How can a protein grip a surface where exposed strands mix greasy side chains with charged ones? It must cover the nonpolar patches while giving buried polar groups a partner in place of water. That is the problem at this site on the energy transducer TonB from Nannocystis pusilla. The binder is a nanobody, numbered sequentially along its chain. Every structure and binding effect here is computed, and none is measured.

Target sequence: MSPRRRPATLGEYALLHKPDPPEHRLASIAREAGLADWTFVNRTTFCVEVDGTTGAVKTLRSTGIPRIDAVVRDTVDEWRFSPFEVDGKPVRVCSEARFDLRFPG

Starting binder: QVKLQESGGGLVQPGGSLRLSCASSVPISSLHKMGWYRQAPGKQRELVAGITDDGTTLYADSVKGRFTISRDDAKNTVFLQMNSLTTEDTAVYYCNAGIDRGTRLDDYWGQGTQVTVSS

Folding the sequences together gives this model.
Amino acid sequence: MSPRRRPATLGEYALLHKPDPPEHRLASIAREAGLADWTFVNRTTFCVEVDGTTGAVKTLRSTGIPRIDAVVRDTVDEWRFSPFEVDGKPVRVCSEARFDLRFPG
Amino acid sequence: QVKLQESGGGLVQPGGSLRLSCASSVPISSLHKMGWYRQAPGKQRELVAGITDDGTTLYADSVKGRFTISRDDAKNTVFLQMNSLTTEDTAVYYCNAGIDRGTRLDDYWGQGTQVTVSS
């Protein structure tokens, strides 16, 4: 059966496993730091390796709370993708993820 | 669309005080939060103080009891009163504002104002 894939683009690849930052870890940090009703935007860079794992995970825009940034990096490090392909060959692709973090009171 | 302008930074001796101001180009009553962050050379930006639209305040542990955040809606301005300053408070201070649009948090930053605490 011939595959119906179009040429590889970032928008066409399936995400195999992409957990959100764990709410229980974030809630614990928020309680300790008194973050009720506060919001943060984090930006984290990563690369999808040729085997579909993520690497080179770095905080691009910090929340200003290092423990929260670390939870986000740990989360992105768990992501798994179908390998990206160009002309049928797997390629390493780097990208950025944005996290909108809300801590309701 | 939201423009923030900090003022009030400068050079001050240890034990001194400064008051930072952040003027907003829009009514601050339309913003869900405003706050102050700081970044010293070679360090990551850190949250210093915040105030939400309902008046809830928060402070980093390193500044509690010394710094006070406040707002004046009539002046579209947020203030940071900084007392008992030490050399560890030397940094560029950035004003931040946010709007929760539901599907996206909009985040706005000023250009920063330098605070230097030195003998």
């Amino acid at each position: 059966m011939s595959p119906r894939r179009r040429p590889a683009t970032l928008g066409e690849y399936a995400l195999l496993h992409k957990p959100d930052p764990p709410e229980h870890r974030l809630a614990s940090i928020a309680r300790e730091a008194g973050l009720a009703d506060w919001t943060f935007v984090n930006r984290t860079t990563f690369c999808v390796e040729v085997d579909g794992t993520t690497g080179a995970v770095k905080t691009l825009r910090s929340t200003g709370i290092p423990r929260i940034d670390a939870v986000v990096r740990d989360t992105v490090d768990e992501w798994r993708f179908s390998p990206f392909e160009v002309d049928g060959k797997p390629v390493r692709v780097c990208s950025e993820a944005r996290f909108d973090l809300r801590f309701p009171g | 669309q939201v423009k923030l302008q900090e003022s009030g930074g400068g050079l001050v001796q240890p034990g001194g005080s400064l008051r930072l101001s952040c003027a907003s180009s829009v009514p601050i009553s339309s913003l869900h939060k405003m706050g102050w962050y700081r970044q010293a050379p070679g360090k990551q930006r850190e949250l210093v103080a915040g105030i939400t639209d309902d008046g809830t305040t928060l402070y980093a542990d390193s500044v509690k009891g010394r710094f006070t955040i406040s707002r004046d809606d009539a002046k579209n301005t947020v203030f940071l009163q900084m007392n008992s300053l030490t050399t560890e408070d030397t940094a560029v201070y950035y004003c931040n504002a946010g709007i929760d649009r539901g599907t996206r948090l909009d985040d706005y930053w000023g250009q920063g104002t330098q605070v230097t605490v030195s003998s």

At the outset, the binder's K33, T52 and L58 rest against target W38, and framework L47 covers W38, F40 and I65. The CDR3 loop runs beside the target strand carrying R98, D100 and R102. Each design is compared with the reference, the best design so far.

True or false: changing H to K at position 32 would boost affinity. False; predicted affinity goes down. H32, in the binder's CDR1, has no steady contact with the target, and the lysine design cannot be placed reliably. With no contact to lose, the cause is unclear.

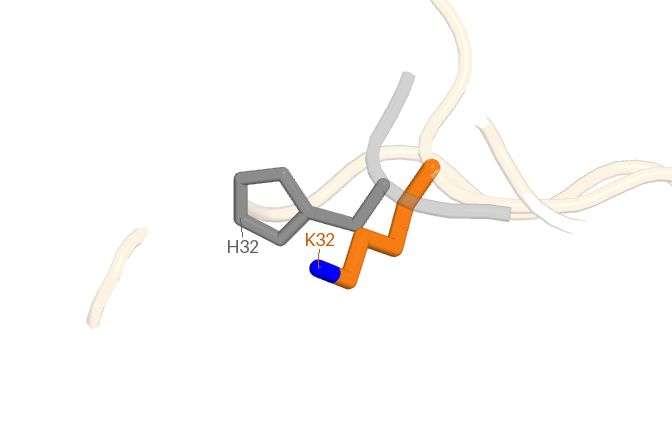
H to K at position 32, with no target residue near enough to draw; close-ups show old side chains gray, new ones orange and target residues blue. Each close-up shows one of several predicted models, with close polar atoms joined by dashes; the text follows the consensus of the predictions, so the two can differ.

Suppose CDR2 changes from G to D at position 50. Is that an upgrade? No, a predicted downgrade. G50 only grazes target W38, and with aspartate the binding mode becomes uncertain. A charged side chain may fit poorly so close to that ring.

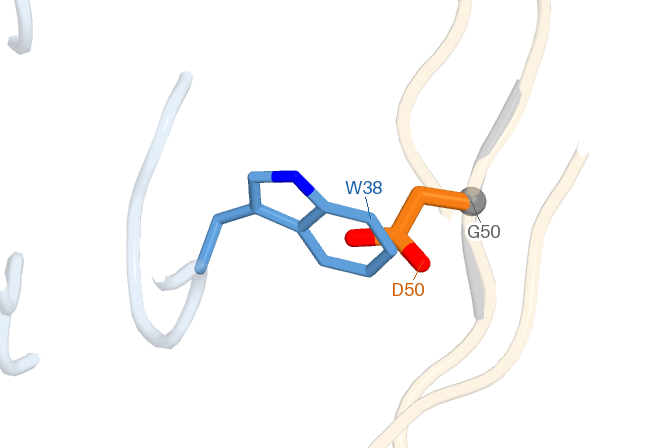
G to D at position 50, overlaid on the earlier pose near target W38.

How does L to I at position 105 alter the interaction? The modelled interaction is diminished. Binder L105, in CDR3, nestles against target T39, V41, D100 and R102, and its backbone hydrogen-bonds to R98 and D100. The isoleucine design finds no convincing fit. Isoleucine branches nearer the backbone, which may spoil this close packing.

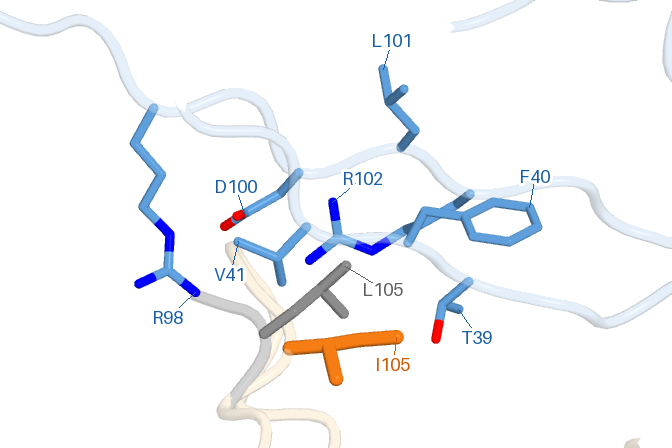
L to I at position 105, overlaid on the earlier pose among target T39, V41, R98, D100 and R102.

What does K to Q at position 33 do to the strength of the complex? It is predicted to weaken it. Binder K33 leans on target W38 and hydrogen-bonds to the T39 backbone. Glutamine could in principle do both, yet no dependable arrangement emerges, so the contacts leave the loss unexplained.

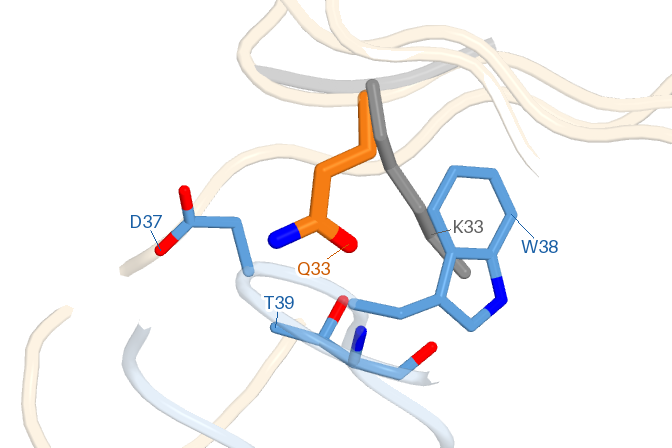
K to Q at position 33, overlaid on the earlier pose beside target D37, W38 and T39.

True or false: T to I at position 52, together with R to W at position 104, strengthens binding. False; computed binding gets weaker. Binder T52 touches target D37 and W38, while R104 lies against target R98, near R43. Removing that like-charge encounter sounds helpful, but the design docks without confidence, and either substitution could be responsible.

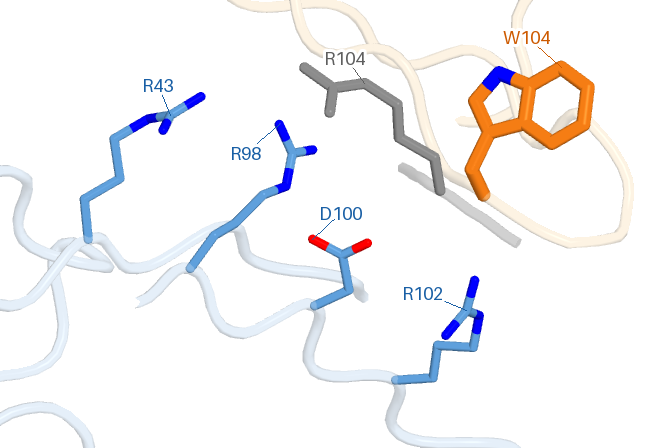
R to W at position 104, overlaid on the earlier pose near target R43, R98, D100 and R102.

What does G to Q at position 98 do to binding? It strengthens predicted binding. G98, in the binder's CDR3, has no lasting contact, whereas glutamine reaches target T39, packing against it and hydrogen-bonding to its side chain and backbone. Binder Y37 also meets target G64. The new contacts apparently outweigh the losses: binder K33 gives up its bond to T39, and T52 leaves D37 and W38. This design becomes the reference.

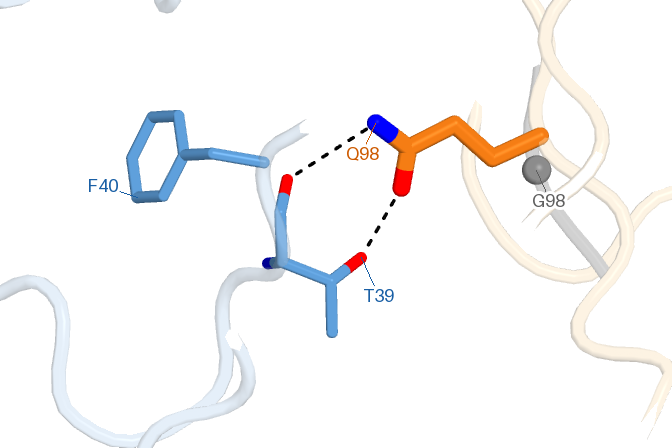
G to Q at position 98, with target T39 and F40.

True or false: with Q98 in place, K to Q at position 33 would boost affinity. True, predicted affinity goes up. Binder K33 now merely rests on target W38 and T39. Glutamine keeps the W38 contact and hydrogen-bonds to the side chain and backbone of T39, while binder T52 returns to W38. The substitution that hurt earlier helps here, perhaps because Q98 has already displaced the lysine's hydrogen bond. The reference now carries Q33 and Q98.

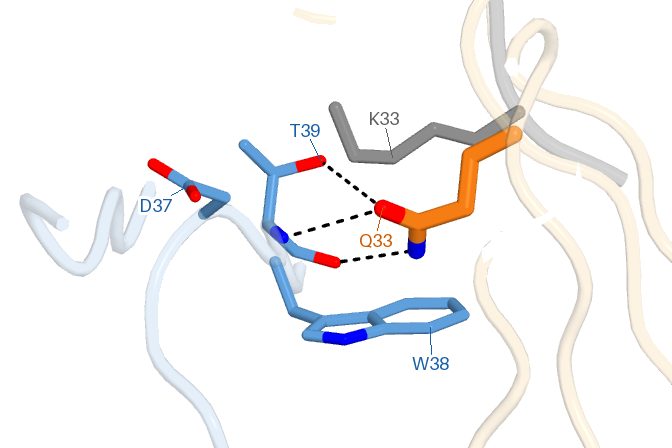
K to Q at position 33, with target D37, W38 and T39.

Suppose this reference takes L to I at position 105. Is that an upgrade? No, a large predicted downgrade. Leucine still sits among target T39, V41, D100 and R102, and isoleucine again leaves the complex ill-defined. A loss in both backgrounds suggests that shape matters here, beyond greasiness alone.

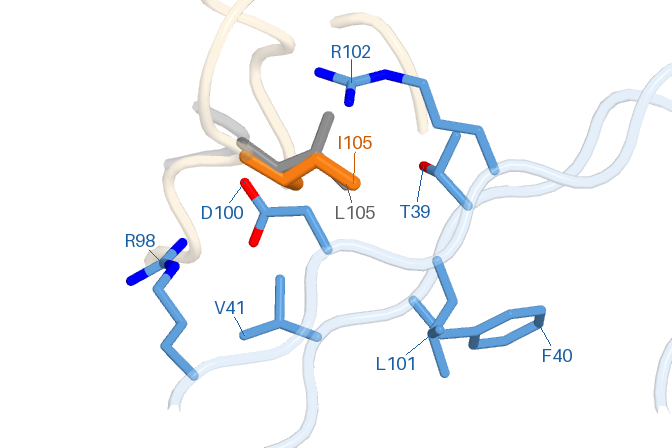
L to I at position 105, overlaid on the earlier pose amid target T39 to V41, R98 and D100 to R102.

How does D to Y at position 107 alter the interaction? The modelled interaction is greatly diminished. In this reference, D107 of the binder's CDR3 forms a salt bridge with target R61. The tyrosine design has no trustworthy placement, possibly because a bulky neutral ring cannot replace that charge pairing.

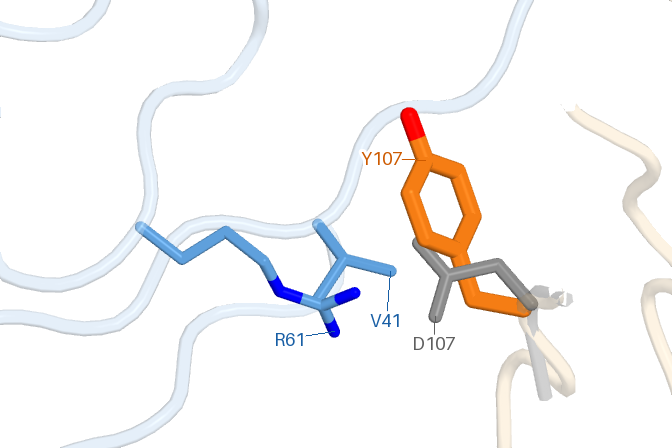
D to Y at position 107, overlaid on the earlier pose near target V41 and R61.

What do T to Y at position 57 and L to F at position 58 together do to the complex? They are predicted to weaken it sharply. In CDR2, T57 brushes target W38, and L58 fits against L35 and W38. With both rings added, the binder fails to settle. Crowding is plausible, though neither substitution can be singled out.

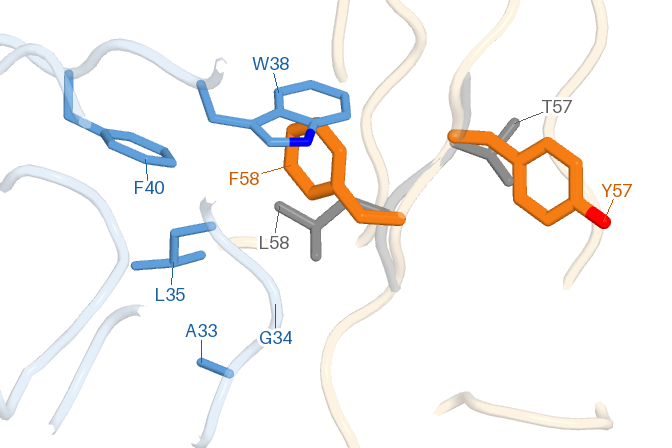
T to Y at position 57 and L to F at position 58, overlaid on the earlier pose near target L35, W38 and F40.

True or false: Q to P at position 33 strengthens binding. False; computed binding gets much weaker. Binder Q33 lies on target W38 and hydrogen-bonds to T39, and the proline design yields no credible complex. Proline cannot donate hydrogen bonds and may also distort CDR1.

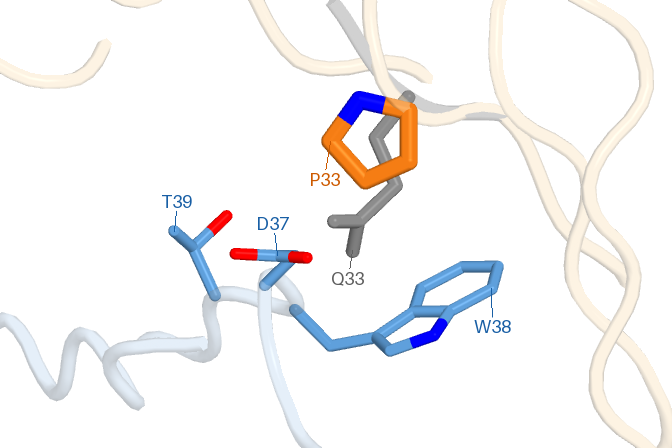
Q to P at position 33, overlaid on the earlier pose beside target D37, W38 and T39.

What does D to P at position 100 do to binding? It greatly weakens predicted binding. The binder's D100 forms a salt bridge with target R102, and with proline the docking is uncertain. Losing the charge may be enough, though proline also constrains the CDR3 backbone.

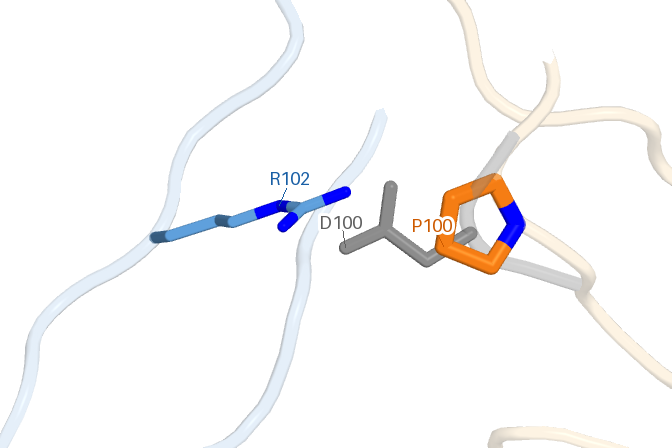
D to P at position 100, with target R102.

True or false: H to K at position 32, together with D to S at position 53, would boost affinity. True, predicted affinity goes up greatly. Binder H32 only skims target D37 and T39, whereas lysine hydrogen-bonds to the D37 backbone. Position 53, in CDR2, has no steady contact before or after, although shedding a negative charge could ease the approach to acidic D37. Lysine alone hurt the starting design, so the gain may depend on S53, the glutamines or both. Both substitutions join the reference.

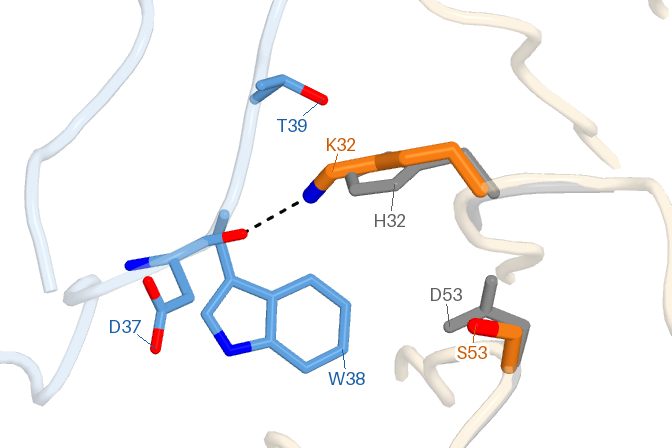
H to K at position 32 and D to S at position 53, with target D37, W38 and T39.

Suppose the binder takes D to W at position 100. Is that an upgrade? No, a steep predicted downgrade. Tryptophan rests against target R102, but the salt bridge is gone. Binder G102 also loses its backbone bond to R102, L105 stops touching that arginine, and Q44 loses its bond to the target T59 backbone. The aspartate may hold R102 in place for its neighbours.

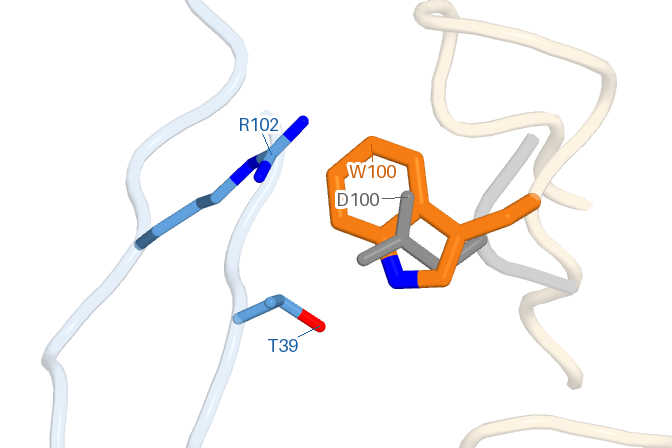
D to W at position 100, with target T39 and R102.

How does K to N at position 32 alter the interaction? The modelled interaction is much diminished. The lysine's bond to the target D37 backbone disappears, and asparagine makes no steady contact, probably because it is too short. Binder Q44 and R45 also lose hydrogen bonds to target T59 and S62. Lysine therefore matters in this background, though the share owed to S53 remains unknown.

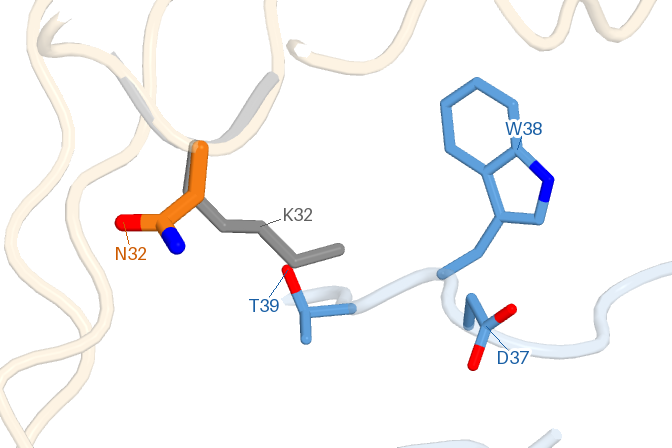
K to N at position 32, with target D37, W38 and T39.

What does D to S at position 100 do to the strength of the complex? It is predicted to weaken it severely. Serine cannot form the salt bridge with target R102, and no reliable binding mode appears. Proline, tryptophan and serine differ widely in shape, so the missing negative charge is their likeliest common fault.

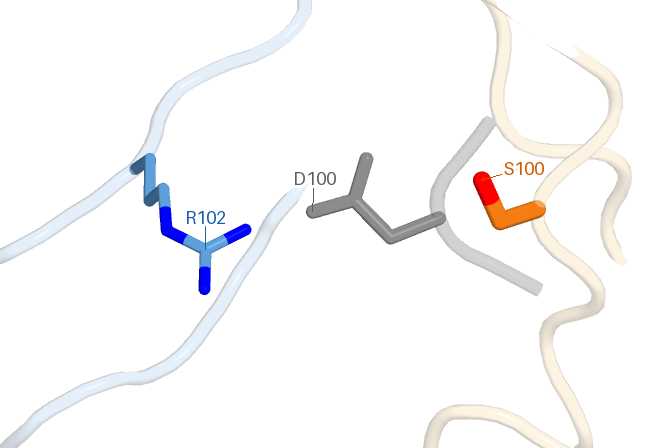
D to S at position 100, with target R102.

The best design overall carries K32, Q33, S53 and Q98. It has a confidently modelled interface and is predicted to bind far better than the start.

Final binder: QVKLQESGGGLVQPGGSLRLSCASSVPISSLKQMGWYRQAPGKQRELVAGITSDGTTLYADSVKGRFTISRDDAKNTVFLQMNSLTTEDTAVYYCNAQIDRGTRLDDYWGQGTQVTVSS

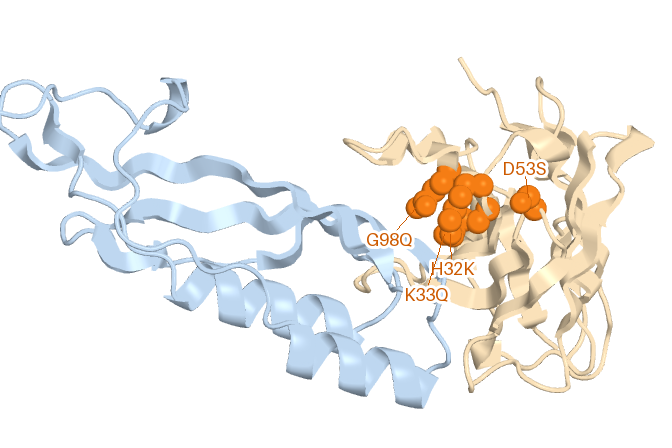
The final complex, with the target pale blue, the binder pale orange and side chains that differ from the start as orange spheres.

The predictions favor a binder that offers hydrogen bonds to the target strand from D37 to T39. Glutamines at positions 33 and 98 engage T39, and a long lysine at 32 reaches the D37 backbone, with Q33 and K32 helping only alongside other substitutions. Along target R98 to R102, the predictions favor aspartate at binder position 100 and leucine at 105. Binder T52 and L58 cover W38, while framework Y37, Q44, R45 and L47 meet the stretch from T59 to I65, although none of these was changed on its own.

The predictions argue against removing the charge at 100, isoleucine at 105, asparagine at 32, proline at 33, aspartate at 50 and tyrosine at 107. Every design that adds an aromatic ring fares worse, so this site appears to reward well-placed polar partners over extra bulk.